The site on this bacterial Peptidase S24/S26A/S26B/S26C domain-containing protein posed a mixed chemical problem: a helix bearing both greasy and charged side chains lay beside an exposed strand edge. A binder had to cover the nonpolar surface while finding partners for the polar groups around it.

Target sequence: MSSAKAEASVDFVLVFLAREGGAWVHAASSSMAPLIQPGDQLRLGALDPASARPGMIVAFRRDGTLIVHRVLGATPAGLVTKGDALVDADAPVSAREIVARVVAIRSPGGRLMDLERRPWPQIGRVLAGVARMRRSNPTAWKALRIPFYLAAVLGR

Starting minibinder, 92 residues: MSDIPEEELRVMAENLVEVLKKARKYYGEDSKFVLERDPYHPDSFALYDENGEFLISIEADATDEEFEEIQEYFKREFEKRGFNVVAINPRR

Co-folded model of the target and the binder:
Amino acid sequence: MSSAKAEASVDFVLVFLAREGGAWVHAASSSMAPLIQPGDQLRLGALDPASARPGMIVAFRRDGTLIVHRVLGATPAGLVTKGDALVDADAPVSAREIVARVVAIRSPGGRLMDLERRPWPQIGRVLAGVARMRRSNPTAWKALRIPFYLAAVLGR
Amino acid sequence: MSDIPEEELRVMAENLVEVLKKARKYYGEDSKFVLERDPYHPDSFALYDENGEFLISIEADATDEEFEEIQEYFKREFEKRGFNVVAINPRR
Repeated sequence: MSSAKAEASVDFVLVFLAREGGAWVHAASSSMAPLIQPGDQLRLGALDPASARPGMIVAFRRDGTLIVHRVLGATPAGLVTKGDALVDADAPVSAREIVARVVAIRSPGGRLMDLERRPWPQIGRVLAGVARMRRSNPTAWKALRIPFYLAAVLGR
Repeated sequence: MSDIPEEELRVMAENLVEVLKKARKYYGEDSKFVLERDPYHPDSFALYDENGEFLISIEADATDEEFEEIQEYFKREFEKRGFNVVAINPRR
């Protein structure tokens, strides 16, 4: 992963956010599967870091890359985030690291999924709450995710 | 000839010029970039560096016929400002 490419992409996102109110990027990993998969376009919108809420999906910079993960909550050290498909949460995300929120997803040849329309905000809030139980009750975590897995696959 | 309003094309080109100005910071003044139709999202352009690494998507809202005209318009606007951008086959 090129450091120059990653830093350039963040600056490009910031140009489009400032000038057009939004930017499109490709999803490069499966850390947010099944909802976001490699090859999807992600619509990025502006986010005041103080307005981040559990269930939102945020883009933040870390170690020369742009990471797209779900907000689980906040601590005094920053936002707690995690990829939907990952086991562990990220190290806390400072306000300085936050670049944008994901407001829509477009799969190749597929529909636009507007993450600001029902039921996606409610699904996000539930997934954020369920994510905390993965280590303590993995069976319940798995079972509670089945309906949201199906909704994500069918929405694509 | 495309029906895309000329003001929209001008705004897109200006936004892309700002992107290319920032790209020089990271790639150098003589770097080349590729602007082509997004292979996964046919209603968009994708901007790549000369090594083929994806940089950003640009929504175009254009017909198949309009894409070629838009590419030539952007290429001319970028060349006027000294940027080295190549338009290549829109379906790669």

Every structure and outcome here was computed, and none was measured at the bench. Each round made replacements in the parent sequence, the best binder up to that point.

## Round 1

Carrying Leu16 to Ala, Asp43 to Ala and Leu55 to Arg, the binder was predicted to be far weaker than the start. It could not be placed reliably on the target. Leu55 had rested against target Phe12, Asp43 had paired with target Arg106, and Leu16 had grazed target Phe16. Charge beside an aromatic ring was plausibly costly, but the three effects could not be separated.

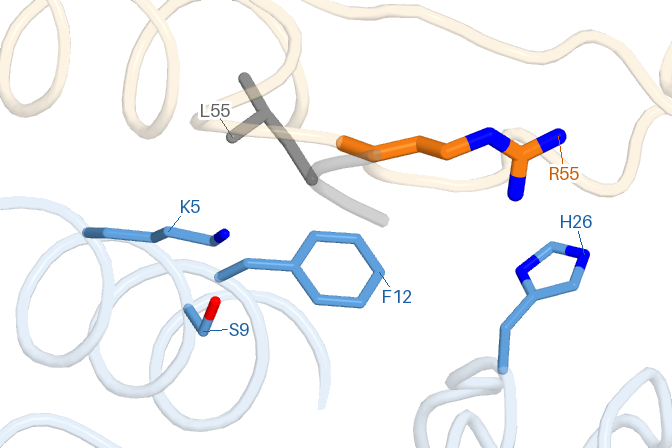
Leu55 to Arg with target Lys5, Ser9, Phe12 and His26; close-ups show the old side chain gray, the new orange and target residues blue. Here and below, any dashes link polar atoms that lie close in one sampled model; the text counts only contacts that most of the models share.

## Round 2

With Val11 to Arg installed, the design was predicted to be a superior binder and became the parent sequence. Valine had made no lasting contact from the first helix. The longer, positive arginine reached target Glu20 and formed a salt bridge, the likely source of the gain.

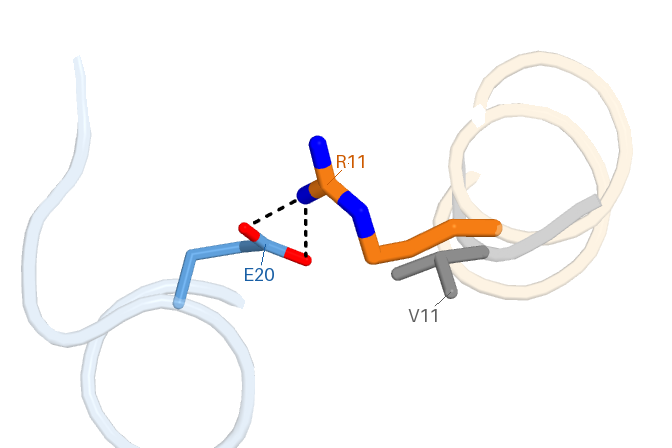
Val11 to Arg beside target Glu20.

## Round 3

Together, Glu18 to Asp, Lys25 to His and Asp43 to Ala compromised predicted affinity and were dropped. Asp18 gained a salt bridge to target Arg19, but Ala43 lost the one to target Arg106, and His25 gave up a marginal contact with target Asp11. The new ion pair may not have repaid these losses and the reduced packing elsewhere along the binder's helix.

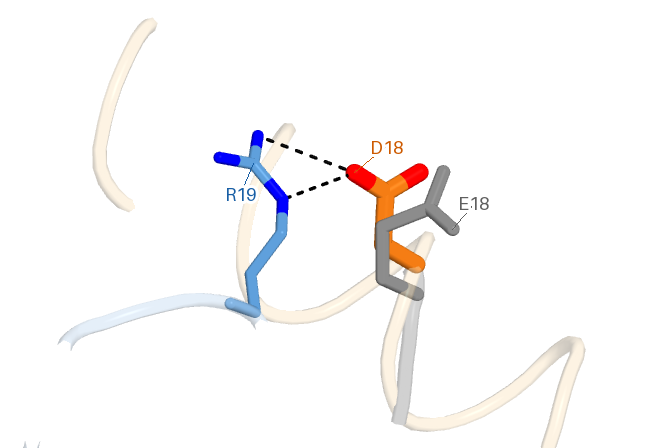
Glu18 to Asp near target Arg19, with the old binder laid onto the new pose.

## Round 4

Glu59 to Met gave predicted affinity parity, so the parent sequence stayed. On the third strand, glutamate had hydrogen-bonded to target Trp24 and paired with target Arg106. Methionine lay against both, apparently an even trade of polar bonds for packing.

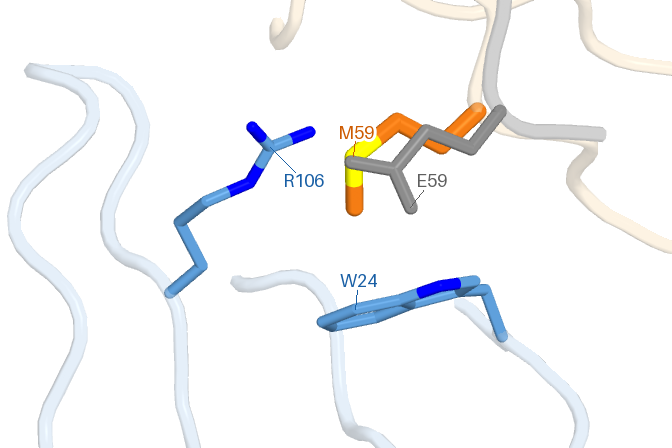
Glu59 to Met with target Trp24 and Arg106.

## Round 5

Variant Phe54 to Leu behaved as a poorer binder in the prediction and was set aside. The loop phenylalanine had covered target Val25 and His26, whereas leucine reached only the histidine. Reduced coverage of the strand probably explained the decline.

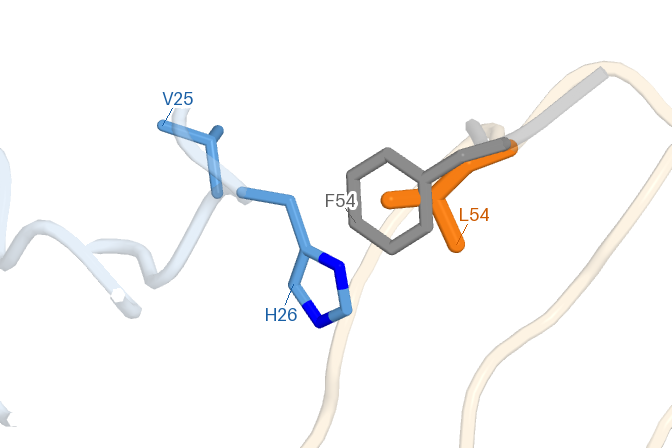
Phe54 to Leu beside target Val25 and His26.

## Round 6

The computed read on Ser44 to Met, Ala46 to Val and Phe54 to Glu was a gain in affinity, and all three were kept. On the second strand, Met44 exchanged a hydrogen bond to target Gln41 for packing across target Trp24, Gln41 and Arg106, while Val46 newly reached target His26. Glu54 preserved both contacts of the phenylalanine and added hydrogen bonds to that histidine's backbone and side chain. Fuller packing and polar pairing could both have helped.

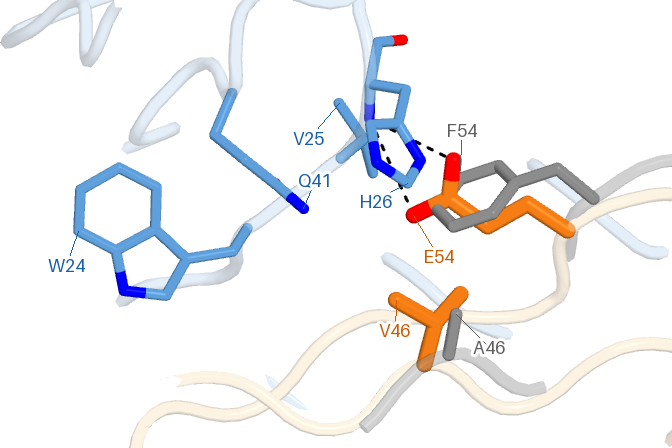
Phe54 to Glu and Ala46 to Val with target Trp24, Val25, His26 and Gln41.

## Round 7

Carrying His41 to Phe, the binder was predicted to be stronger and became the parent sequence. This loop position lost its hydrogen bond to the backbone of target Gly39, but added target Asp40 to its contacts with target Gln41, Arg106, Ser107 and Pro108. A larger, nonpolar ring seemed to suit that surface better.

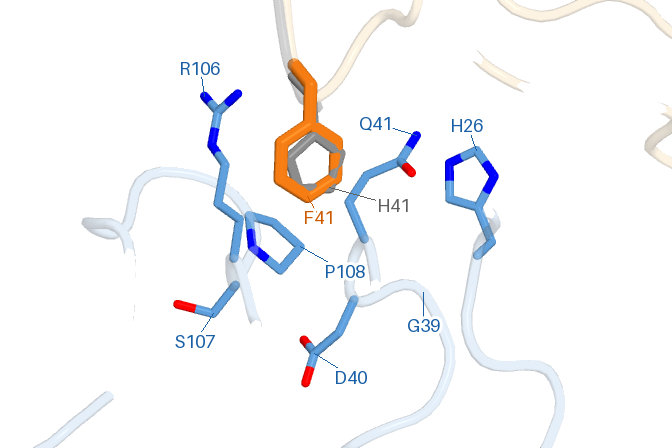
His41 to Phe among target Gly39, Asp40, Gln41, Arg106, Ser107 and Pro108.

## Round 8

With Lys22 to Ile installed, the design was modelled as an inferior binder and was not kept. Both side chains touched target Asp11, Phe12 and Val15. Elsewhere, binder Leu16, Val19 and Glu59 lost packing against target Phe16, Val15 and Trp24, respectively, suggesting a shifted fit in this parent sequence.

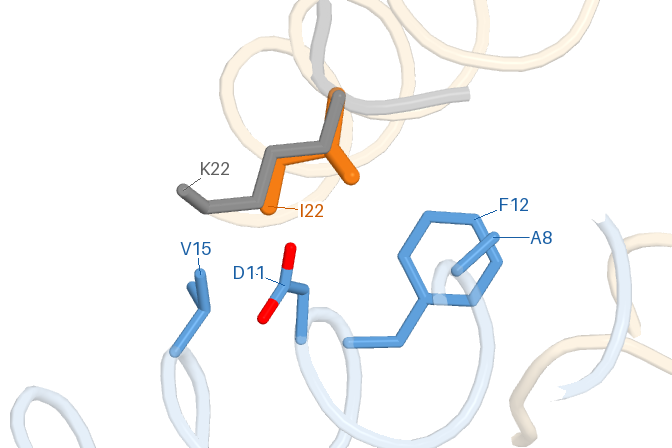
Lys22 to Ile with target Ala8, Asp11, Phe12 and Val15.

## Round 9

The Glu18 to Arg replacement left predicted affinity about level and was not adopted. From the helix, arginine kept contact with target Arg19 and also reached target Val15. Repulsion between the two arginines may have cancelled the added packing.

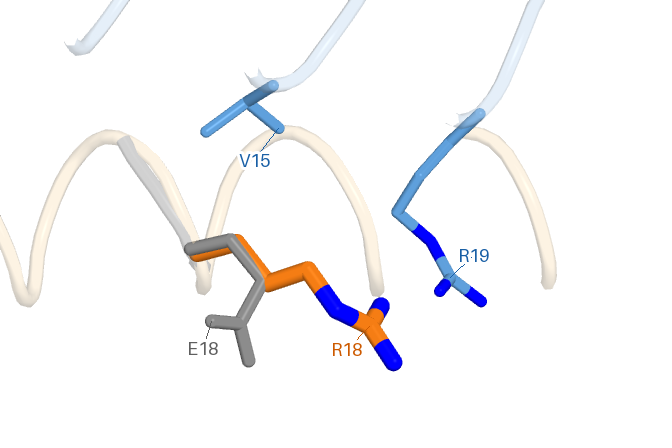
Glu18 to Arg near target Val15 and Arg19.

## Round 10

Glu53 to Asn, Ser57 to Tyr and Glu59 to Arg gave a large predicted affinity loss and were discarded. Salt bridges to target Lys5 and Arg106 disappeared, and Arg59 brought a like charge near the latter. Tyr57 hydrogen-bonded to target His26 but lacked the serine's backbone pairing with target Trp24 and its bond to target Gln41. Both disrupted strand pairing and mismatched charge were plausible causes.

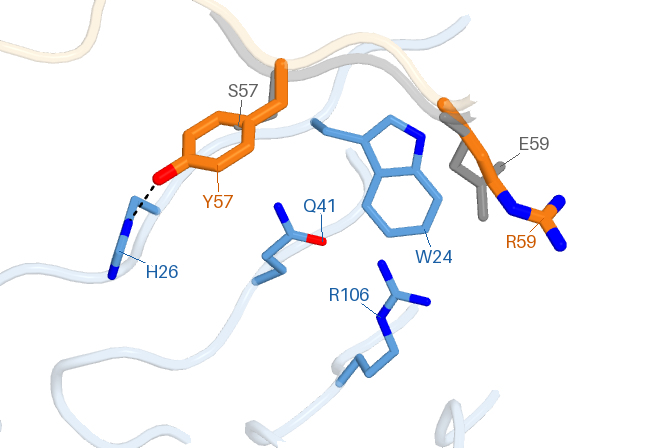
Ser57 to Tyr and Glu59 to Arg with target Trp24, His26, Gln41 and Arg106.

## Round 11

The variant with Leu16 to Glu, Asp43 to Arg and Glu53 to Gly behaved as a severely compromised binder in the prediction and was dropped. No dependable complex emerged. The old residues had met target Phe16, Arg106 and Lys5, respectively, so a nonpolar contact and two salt bridges were presumably forfeited at once.

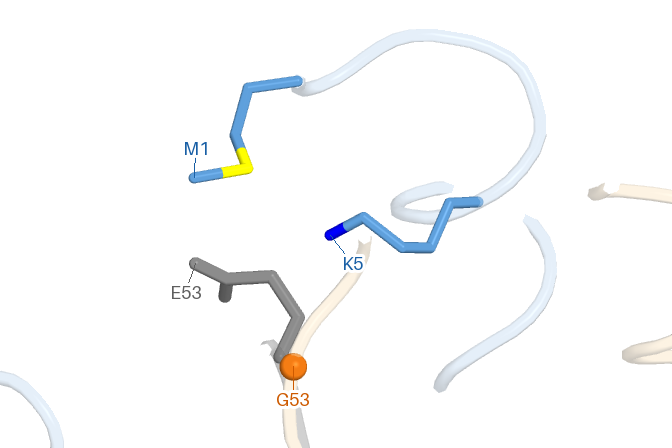
Glu53 to Gly near target Met1 and Lys5, with the variant laid onto the earlier design's pose.

## Round 12

The computed read on Leu55 to Asp was a large loss in affinity, so leucine stayed. It had packed from the third strand against target Phe12; aspartate instead hydrogen-bonded to target His26, and binder Lys22 also left the phenylalanine. A new polar bond apparently could not replace hydrophobic cover on that ring, which also fitted the arginine result in round 1.

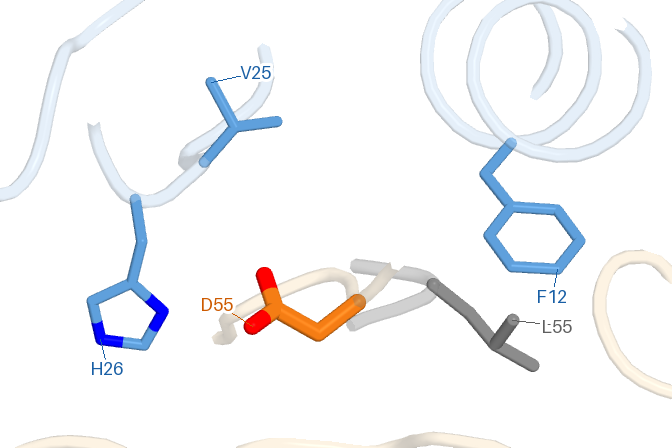
Leu55 to Asp with target Phe12, Val25 and His26.

## Round 13

Carrying Asn15 to Gln, Lys22 to Met and Tyr27 to Leu, the binder was predicted to be far weaker and was set aside. Gln15 kept the hydrogen bond to target Glu20 but lost target Arg19, Met22 lost target Phe12, and Leu27 only brushed target Lys5. Contacts thinned along the helix, and no single replacement could be blamed.

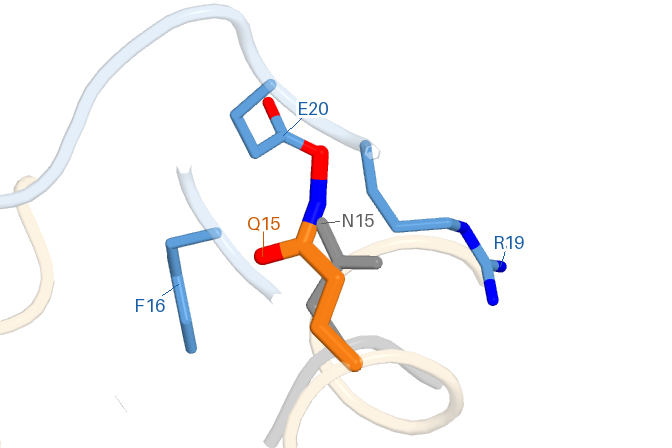
Asn15 to Gln beside target Phe16, Arg19 and Glu20.

## Round 14

With Asn15 to Tyr and Glu59 to Tyr installed, the design was modelled as a much inferior binder and was discarded. Tyr15 replaced hydrogen bonds to target Arg19 and Glu20 with bonding to that arginine's backbone, and binder Arg11 lost its salt bridge. Tyr59 scarcely reached target Trp24 and Arg106. The bulky rings seemed poor substitutes for these polar pairings.

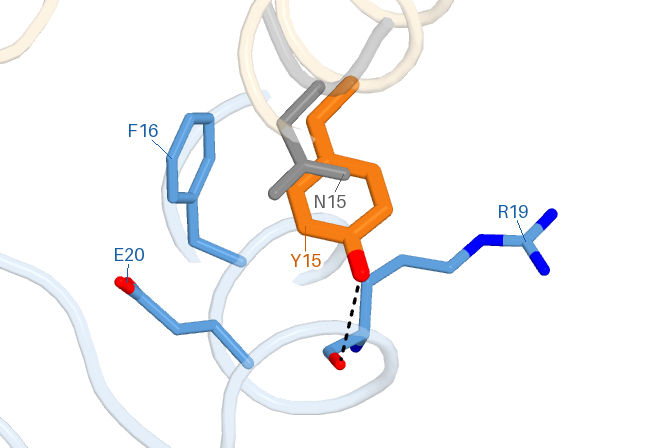
Asn15 to Tyr beside target Phe16, Arg19 and Glu20.

## Round 15

Together, Tyr40 to Asn and Ile58 to Lys boosted predicted affinity and entered the parent sequence. Asn40 retained the loop's contact with target Pro108. Lys58, on the third strand, still lay against target Phe16 and took over the salt bridge to target Glu20 from binder Arg11. Lysine's hydrocarbon stem and charged tip plausibly suited this pair, although its effect was not isolated.

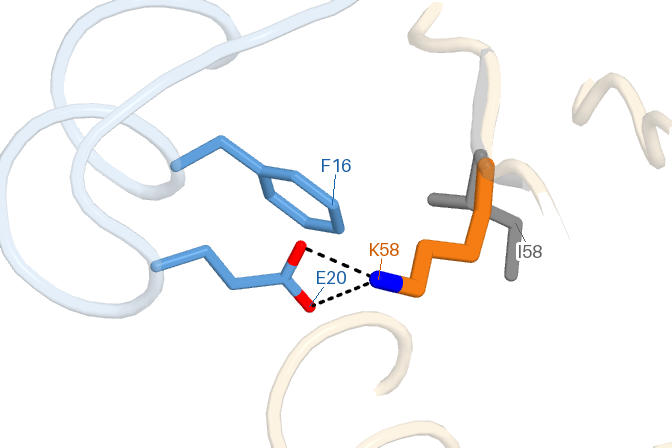
Ile58 to Lys with target Phe16 and Glu20.

## Round 16

Lys22 to Ile, made in the new parent sequence, gave predicted affinity parity and was not adopted. Isoleucine kept target Phe12 and Val15 and added target Asp11, while binder Val19 lost target Val15. Compared with round 8, this suggested that the replacement's cost depended on the surrounding sequence.

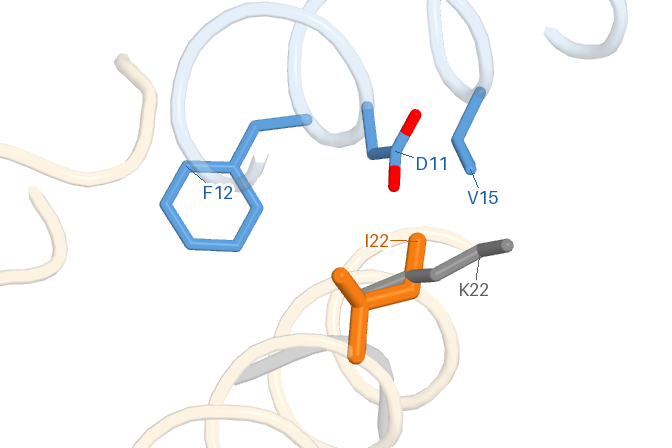
Lys22 to Ile with target Asp11, Phe12 and Val15.

## What the predictions favored

The best design came from round 15 and was predicted to bind far better than the start, with a confidently modelled interface. It carried Val11 to Arg, Tyr40 to Asn, His41 to Phe, Ser44 to Met, Ala46 to Val, Phe54 to Glu and Ile58 to Lys.

Final sequence: MSDIPEEELRRMAENLVEVLKKARKYYGEDSKFVLERDPNFPDMFVLYDENGEELISKEADATDEEFEEIQEYFKREFEKRGFNVVAINPRR

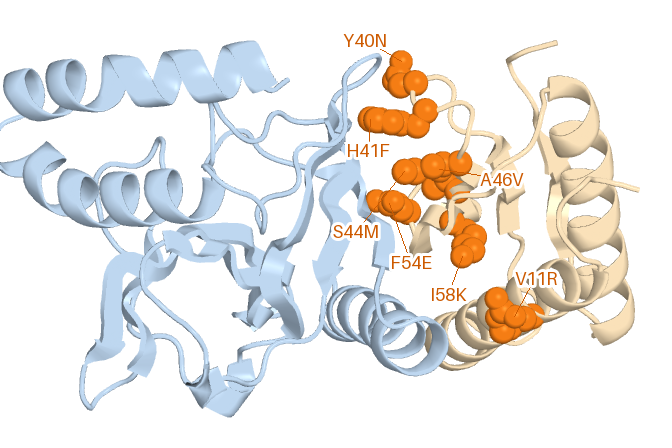
The final complex, target pale blue and binder pale orange, with side chains that differ from the start as orange spheres.

Against the target helix, the predictions favored nonpolar cover for Phe12 and Phe16, supplied by binder Leu16, Val19, Ala23, Leu55 and Ile56. Beside that patch, they favored a compact hydrogen-bonding asparagine at binder position 15 and a positive side chain reaching target Glu20 from position 11 or 58.

Along the target strand, they favored backbone pairing from a small residue, binder Ser57, and a side chain at 54 spanning target Val25 and His26. Hydrophobic packing came from binder Phe41, Met44 and Val46, while acidic residues faced target Arg106 and Lys5. Binder positions 18 and 59 tolerated arginine and methionine, respectively.

The clearest thing to avoid was charge at binder position 55, and leucine at 54 also cost predicted affinity. Larger residues at 15 or 57 and removal of binder Asp43 were disfavored too, though only ever tested alongside other replacements.